# Binding a 4Fe-4S Dicluster Domain: Predict Each Mutation

The target is a 4Fe-4S dicluster domain-containing protein from Comamonadaceae.

Target sequence: MPDHLSKRTAVLPVIARNLCTGCGWCVAACPDHLLVLEVDGQRRKAAELPRPELCPGCGKCLPVCNFRAIRLVKRSAQVPAGGP

Starting minibinder, the first template: SNFNYFFKASSKEGRRFLLMARDWAENFKLWLKEQGVKSRREKRRYLRMQLESMGKVMARRFAKEMKRRFGLTVKEKKDIMRMVYEEIVLQ

A model of the two together, with the target as the first chain:
Amino acid sequence: MPDHLSKRTAVLPVIARNLCTGCGWCVAACPDHLLVLEVDGQRRKAAELPRPELCPGCGKCLPVCNFRAIRLVKRSAQVPAGGP
Amino acid sequence: SNFNYFFKASSKEGRRFLLMARDWAENFKLWLKEQGVKSRREKRRYLRMQLESMGKVMARRFAKEMKRRFGLTVKEKKDIMRMVYEEIVLQ
């Protein structure tokens, strides 16, 4: 496993499929090869992150997206039921 | 589109990239259809938008990497861009 997994950031990339043109630049930019192009029911490819638990949140995919289809959002935290 | 003409005129590496560009262009056409874009003027605007955000930062990195990894000639790059334009805008 790459060393950068021990250096996870607080954010994950989220892709809005309707804005994604399927250019593949973010797939090429991902050093861990975590992004893929997946076909939907319209036979159109768009970027997806199928294993977000493996993503370190490096953000390298964001600046290569020409249509602003990728946003960095805070990782979803499971708040323990016993919290304040 | 004169895809077969460009394909025959290209080096082995250029042919591989041309196939990737055609696949991308077909996908972009589907995206344009989903957005309701029908006019040549609007298709050109969106194509320019896709290509121009490569321009200031990504074009330097992309051109350097493409030259290093694929050896594309200036002519091959121009042929690919013409094929993309013809496929997306003129169809």
């Amino acid at each position: 496993m790459p060393d950068h997994l021990s250096k996870r950031t607080a954010v994950l990339p989220v892709i809005a499929r309707n804005l994604c043109t399927g250019c593949g630049w973010c797939v090429a930019a991902c050093p861990d090869h975590l992004l893929v192009l997946e076909v939907d029911g319209q036979r159109r490819k768009a970027a997806e992150l199928p294993r977000p638990e493996l993503c370190p949140g490096c953000g390298k995919c964001l600046p290569v997206c020409n249509f602003r289809a990728i946003r960095l959002v805070k990782r979803s935290a499971q708040v323990p039921a016993g919290g304040p | 589109s004169n895809f077969n003409y460009f394909f025959k005129a290209s080096s082995k590496e250029g042919r591989r990239f041309l196939l990737m560009a055609r696949d991308w262009a077909e996908n972009f056409k589907l995206w344009l259809k989903e957005q309701g874009v029908k006019s040549r003027r609007e298709k050109r605007r969106y194509l320019r938008m896709q290509l121009e955000s490569m321009g200031k930062v990504m074009a330097r990195r992309f051109a350097k990497e493409m030259k290093r990894r694929f050896g594309l000639t200036v002519k091959e790059k121009k042929d690919i861009m013409r094929m993309v334009y013809e496929e997306i805008v003129l169809q």

Nothing here was measured in the laboratory: every structure, contact and binding effect described below is a computed prediction.

## 1. W24Y with M58Q

Q: The first design carries W24→Y in helix 2 and M58→Q in helix 4. In the template, W24 lies against the target's C23, while M58 has no lasting contact with the target. How does the pair affect predicted binding?

A: Predicted binding is far stronger, and this design becomes the template. Y24 still covers the target's C23 and now reaches L37 as well. Q58 remains without a stable contact, but nearby N27 meets the target's R44 and F62 meets A28. Tyrosine is smaller than tryptophan yet still aromatic, which may let it settle better here, though the two mutations were not tested apart.

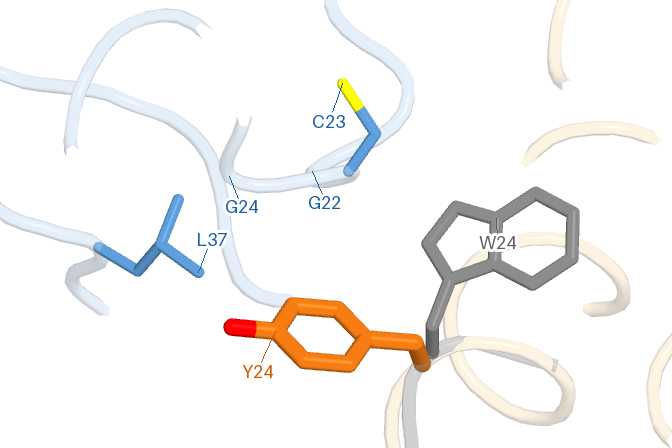
Close-up of W24Y, with the old side chain in gray, the new one in orange and the target's G22, C23, G24 and L37 in blue. Only one of the repeated predictions is pictured each time, with dashes for its possible hydrogen bonds; the text follows the consensus of the predictions, so the two can differ.

## 2. Y24M, S53Y, K56S and R61Q

Q: Four mutations come together: Y24→M in helix 2, S53→Y in the loop before helix 4, and K56→S and R61→Q in helix 4. Y24 covers the target's C23 and L37. The side chain of S53 hydrogen-bonds to the backbone of V64 and touches N66, K56 hydrogen-bonds to N66, and R61 hydrogen-bonds to the backbone of P31. What happens?

A: The design falls far behind in the prediction, so the template stays. Y53 does well on paper, touching the target's W25, P63, V64 and N66 and bonding to the backbones of P63 and V64. Elsewhere, M24 loses L37, S56 and Q61 hold nothing, and Y46 lets go of F67. The shorter side chains at 56 and 61 probably cannot replace the lost polar contacts, but the blame cannot be divided among the four.

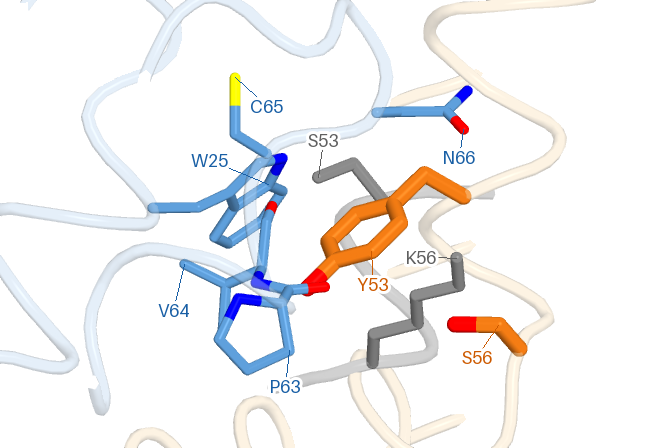
Close-up of S53Y and K56S, with the target's W25, P63, V64, C65 and N66.

## 3. E52R with M54R

Q: Both mutations sit in the loop between helices 3 and 4. E52 only grazes the target's N66, and M54 rests against W25. What do two arginines, E52→R and M54→R, do?

A: Computed binding goes up, and the pair is carried forward. R54 now lies along the target's V64 and N66, and the backbone of R52 hydrogen-bonds to N66. Q58 picks up V64, while S53 and K56 lose their contacts with N66. Arginine's long side chain may help R54 span these residues; at position 52 the new bond comes from the backbone, so the side chain's role is less clear.

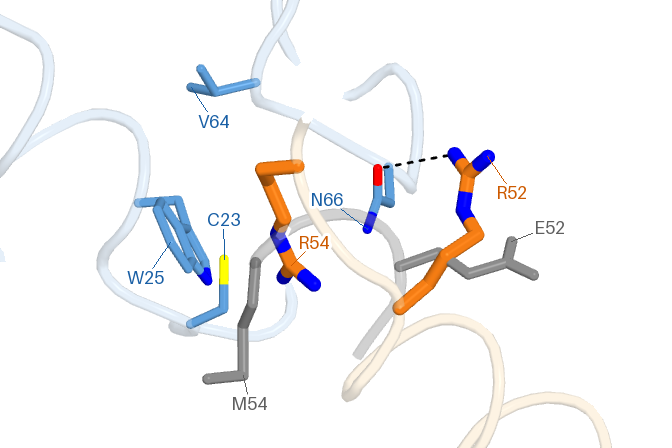
Close-up of M54R and E52R, with the target's C23, W25, V64 and N66.

## 4. S53V with K77Q

Q: In the current template neither S53, in the loop, nor K77, in helix 5, keeps a stable contact with the target. Do S53→V and K77→Q matter?

A: They do: predicted binding is far weaker, and the template is unchanged. V53 and Q77 are still without target contacts. D23 gains a salt bridge with the target's K45, and the backbone of Q50 bonds to W25, but R54 and Q58 both lose V64. That loss fits the result, though the contacts do not show which mutation causes it.

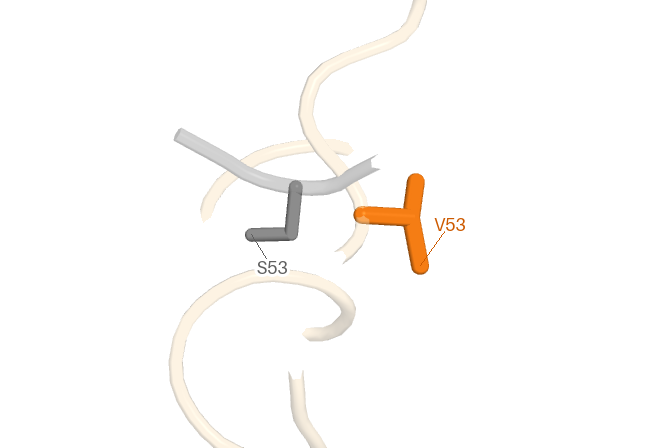
Close-up of S53V, where no target residue is close enough to be drawn.

## 5. M49Y

Q: M49, in helix 3, lies against the target's F67, and its backbone hydrogen-bonds to N66. What does the single mutation M49→Y do?

A: This design comes out far behind, and the template stands. Yet Y49 keeps F67, touches N66 and hydrogen-bonds to that residue's backbone through its side chain. D23 also pairs with the target's K45, and the backbone of Q50 bonds to N66. These contacts do not explain the drop; tyrosine's greater bulk may carry a cost that they fail to show.

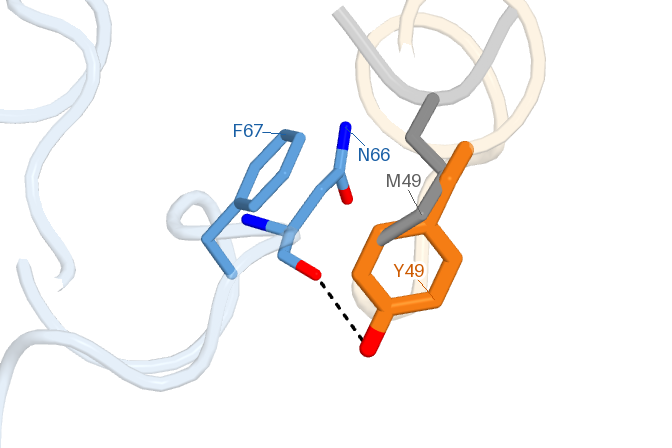
Close-up of M49Y, with the target's N66 and F67.

## 6. L30Q with Q58M

Q: L30, in helix 2, rests on the target's R44. Q58, in helix 4, touches A29 and V64. What follows from L30→Q and Q58→M together?

A: Computed binding goes down by a wide margin, so neither mutation is kept. Q30 still rests on the target's R44, but M58 makes only fleeting contact with W25 and V64. The weaker contact at 58 is the likelier reason, since position 30 looks much as it did.

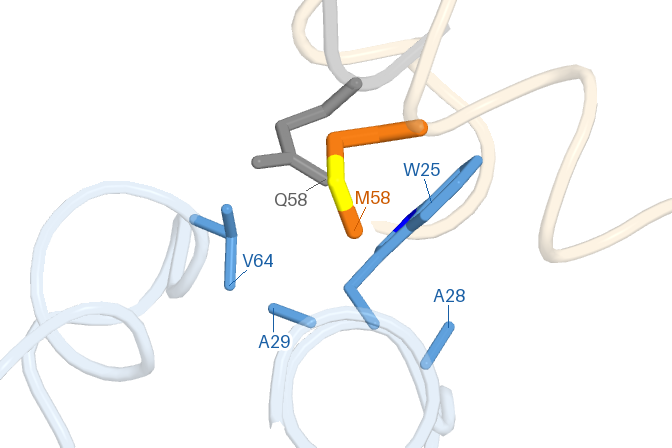
Close-up of Q58M, with the target's W25, A28, A29 and V64.

## 7. R52P with F62R

Q: In the template the backbone of R52 bonds to the target's N66, and F62, in helix 4, lies against W25. How does the design with R52→P and F62→R fare?

A: Predicted binding is much weaker, and the template remains. P52 touches the target's W25 but no longer bonds to N66, and R62 trades its contact with W25 for a hydrogen bond to the backbone of A28. Q50 gains T21 and a backbone bond to W25, while R54 loses V64 and N66 and Q58 loses V64. Losing so much of the loop's hold probably outweighs the gains, whichever mutation starts it.

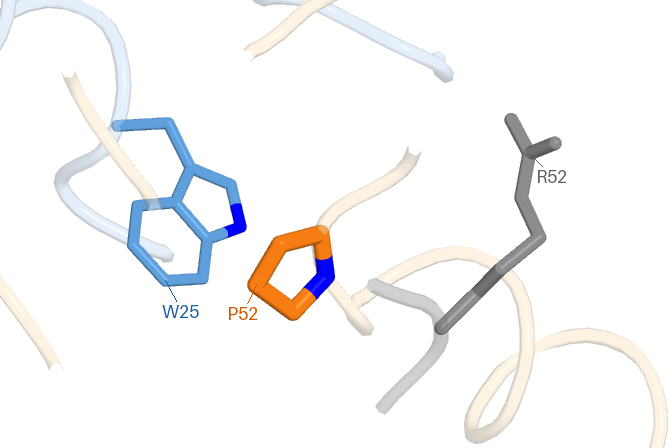
Close-up of R52P, with the old binder laid onto the new pose and the target's W25 drawn.

## 8. L30Q, M49L, S53V and Q58M

Q: Now L30→Q, M49→L, S53→V and Q58→M are combined. L30 rests on the target's R44; M49 covers F67 and bonds to N66 through its backbone; S53 has no stable contact; Q58 touches A29 and V64. Which way does the prediction go?

A: The design comes out ahead and becomes the template. Q30 and L49 keep the contacts of the residues they replace. V53 now meets the target's W25, M58 covers W25, A28, A29 and V64, and Y24 adds G22. Nonpolar side chains at 53 and 58 plausibly suit this largely nonpolar patch. L30Q and Q58M lost without the other two on this same template, so M49L, S53V or both must matter to the gain.

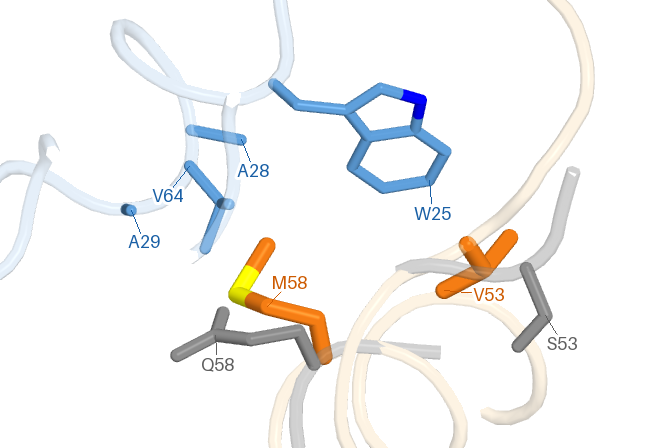
Close-up of Q58M and S53V, with the target's W25, A28, A29 and V64.

## 9. W31M with Y46I

Q: W31, in helix 2, covers the target's T21, R44 and F67, and its side chain hydrogen-bonds to the backbone of N18. Y46, in helix 3, also lies on F67. Can W31→M and Y46→I stand in for them?

A: Apparently not, since predicted binding is far weaker and the template stays. The model finds no reliable placement for this design, so there are no new contacts to read. Both mutations remove aromatic rings, and methionine cannot make tryptophan's side-chain hydrogen bond, which may explain the loss.

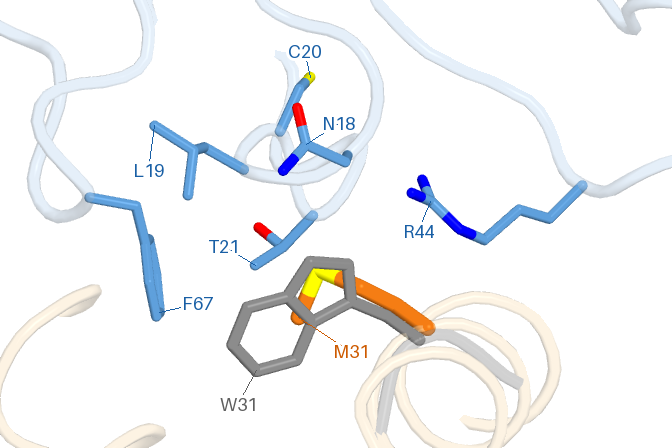
Close-up of W31M, with the variant laid onto the earlier design's pose and the target's N18, L19, C20, T21, R44 and F67 drawn.

## 10. K77Q

Q: K77→Q returns, this time alone. K77, in helix 5, has no lasting contact with the target. What changes?

A: Very little: computed binding is about level, and the template is kept. Q77 has no lasting contact either, as expected of a position away from the interface. This makes K77Q a less likely culprit in its earlier pairing with S53V, although the template has changed since then.

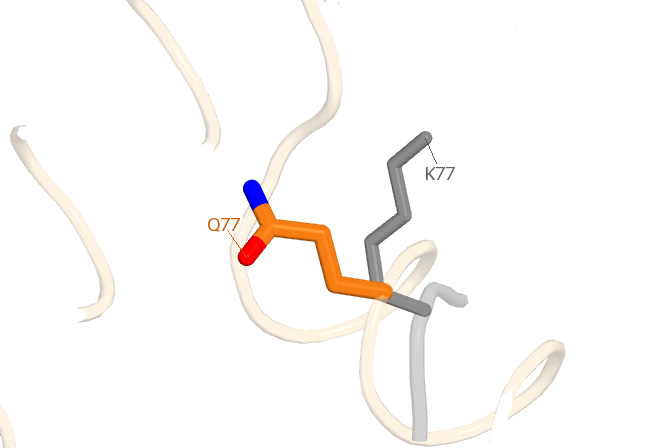
Close-up of K77Q, where no target residue is close enough to be drawn.

## 11. Y24Q with L49R

Q: Y24 covers the target's G22, C23 and L37. L49 lies on F67 and bonds to N66 through its backbone. What do Y24→Q and L49→R do together?

A: Predicted binding is weaker, and the template stays. Q24 hardly reaches the target's G22 and C23 and loses L37. R49 keeps its backbone bond and F67, and adds contact and a side-chain hydrogen bond to N66. The likelier weakness is therefore at 24, where the aromatic ring is gone, though the pair does not prove it.

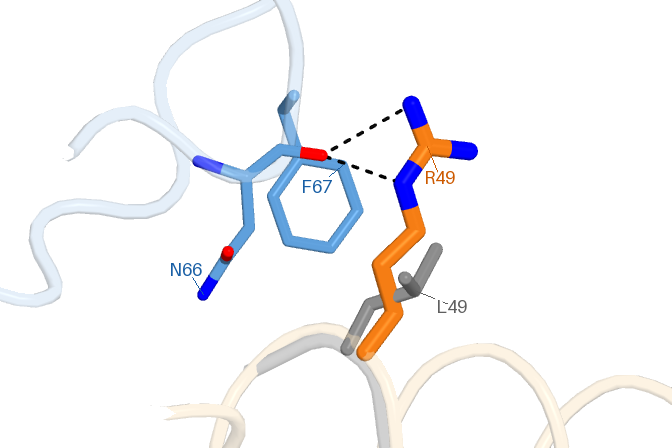
Close-up of L49R, with the target's N66 and F67.

## 12. W31Y with L49S

Q: W31 again covers the target's T21, R44 and F67 and bonds to the backbone of N18, while L49 holds F67 and N66. Would W31→Y, which keeps an aromatic ring, be tolerated alongside L49→S?

A: The pair falls far behind in the prediction and is dropped. No trustworthy placement emerges, so its contacts cannot be compared. Both new side chains are smaller than the old, and may leave part of the target uncovered.

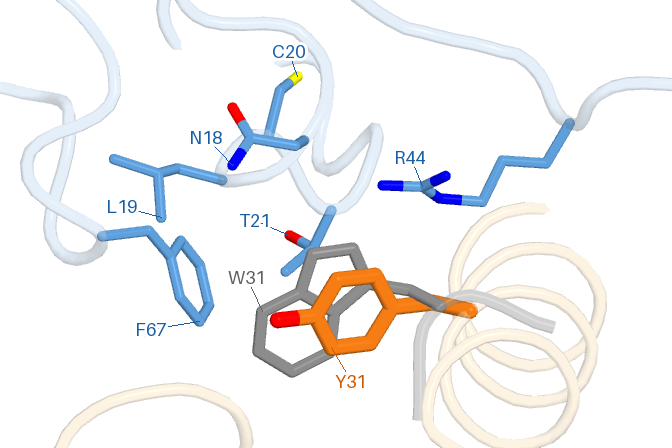
Close-up of W31Y, with the target's N18, L19, C20, T21, R44 and F67.

## 13. M58L

Q: M58 sits against the target's W25, A28, A29 and V64. What does M58→L do on its own?

A: Computed binding goes up, and L58 joins the template. It meets the same four target residues. The backbone of Q50 gains a bond to W25, while Y24 gives up G22. Leucine is nonpolar like methionine but differently shaped, and may simply fit better; the contacts alone say little more.

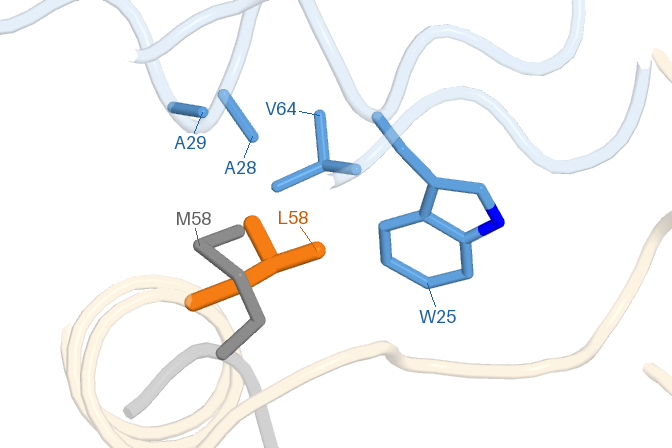
Close-up of M58L, with the target's W25, A28, A29 and V64.

## 14. Q50W, R54W, L58W and F62T

Q: Q50, in helix 3, hydrogen-bonds to the target's T21, touches C23 and F67, and bonds to W25 through its backbone. R54 bonds to the backbone of P63 and lies on V64 and N66. L58 covers W25, A28, A29 and V64, and F62 meets W25. What do Q50→W, R54→W, L58→W and F62→T do?

A: Predicted binding is far weaker, leaving the template in place. The model gives no dependable placement and so no contacts to compare. Three bulky tryptophans may crowd a surface that the old side chains already fitted, but the mutations cannot be judged singly.

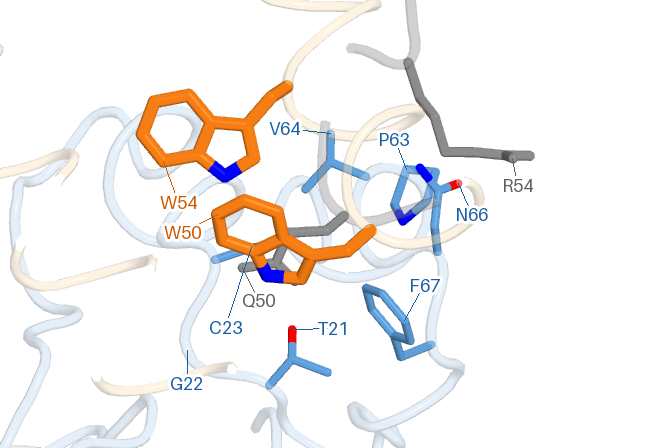
Close-up of Q50W and R54W, with the target's T21, G22, C23, P63, V64, N66 and F67.

## 15. Y24Q, L49R, Q50F and R61E

Q: Y24Q and L49R return with Q50→F and R61→E. Y24 covers the target's C23 and L37; L49 holds N66 and F67; Q50 has the contacts just described; R61, in helix 4, hydrogen-bonds to the backbone of A28. Where does this design land?

A: Far behind the template, which is kept. Q24 bonds to the backbone of the target's C23 but loses L37. R49 holds N66 and F67. F50 touches T21, C23 and F67 and keeps its backbone bond to W25, but its side chain cannot hydrogen-bond to T21. E61 has no stable contact. D23 pairs with K45, and the backbone of R52 bonds to W25. The lost polar contacts at 50 and 61 may add to the trouble seen with the first two mutations.

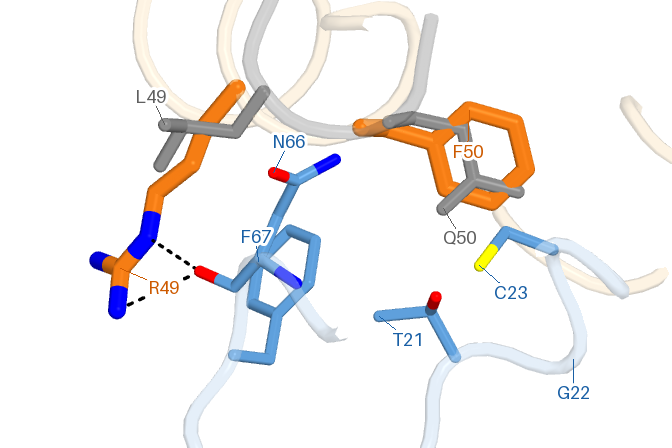
Close-up of Q50F and L49R, with the target's T21, G22, C23, N66 and F67.

## 16. N27A, E34R, R52K and R54H

Q: N27, in helix 2, hydrogen-bonds to the backbones of the target's T21 and K45. E34, in the same helix, forms a salt bridge with R44. R52 bonds to N66 through its backbone, and R54 holds P63, V64 and N66. What do N27→A, E34→R, R52→K and R54→H do?

A: Predicted binding drops sharply, and the template survives. Again no reliable placement is found. Alanine cannot make asparagine's side-chain hydrogen bonds, and arginine at 34 would set positive charge against the target's R44; either could contribute.

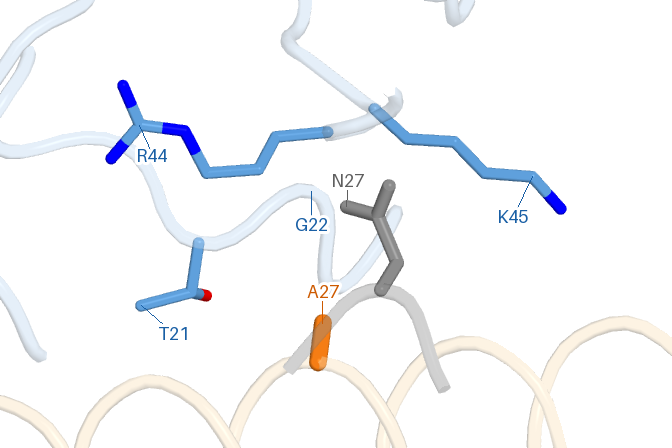
Close-up of N27A, with the target's T21, G22, R44 and K45.

## The final design

The best design overall is the template that entered the last comparison. It differs from the starting binder by W24Y, L30Q, M49L, E52R, S53V, M54R and M58L, and its predicted binding is far stronger.

Final sequence: SNFNYFFKASSKEGRRFLLMARDYAENFKQWLKEQGVKSRREKRRYLRLQLRVRGKVLARRFAKEMKRRFGLTVKEKKDIMRMVYEEIVLQ

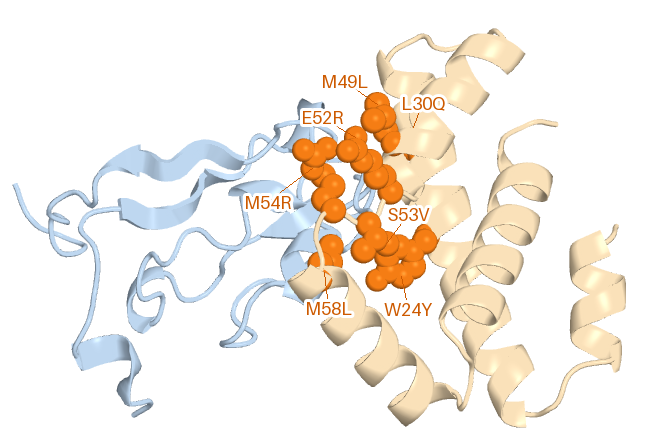
The whole final complex, with the target in pale blue, the binder in pale orange and the side chains that differ from the start as orange spheres.

## What this target wants from a binder

The predictions favor a helix 2 with aromatic and polar side chains in set places. W31 covers the target's T21, R44 and F67, and both designs that replaced it fell far behind, though each carried a second mutation. Y24 suits C23 and L37; methionine and glutamine there appeared only in losing combinations. N27 and E34 offer hydrogen bonds and a negative charge to a region containing R44 and K45, and are best kept, though they were changed only together with other residues.

In helix 3, position 49 favors a nonpolar, unbranched or modestly branched side chain such as methionine or leucine. Tyrosine lost alone, while arginine and serine lost in company. Q50 is worth keeping for its bond to T21.

Around the target's W25, A28, A29 and V64, position 58 favors leucine over methionine, the clearest single comparison here. V53 seems to depend on its surroundings, losing in one combination and winning in another. R54 suits V64 and N66, and F62 suits W25.

What to avoid, on these predictions, is trading aromatic residues for smaller or polar ones, putting positive charge opposite R44, or crowding the surface with several tryptophans at once. A new contact is no guarantee either: M49Y gained some and still fell far behind.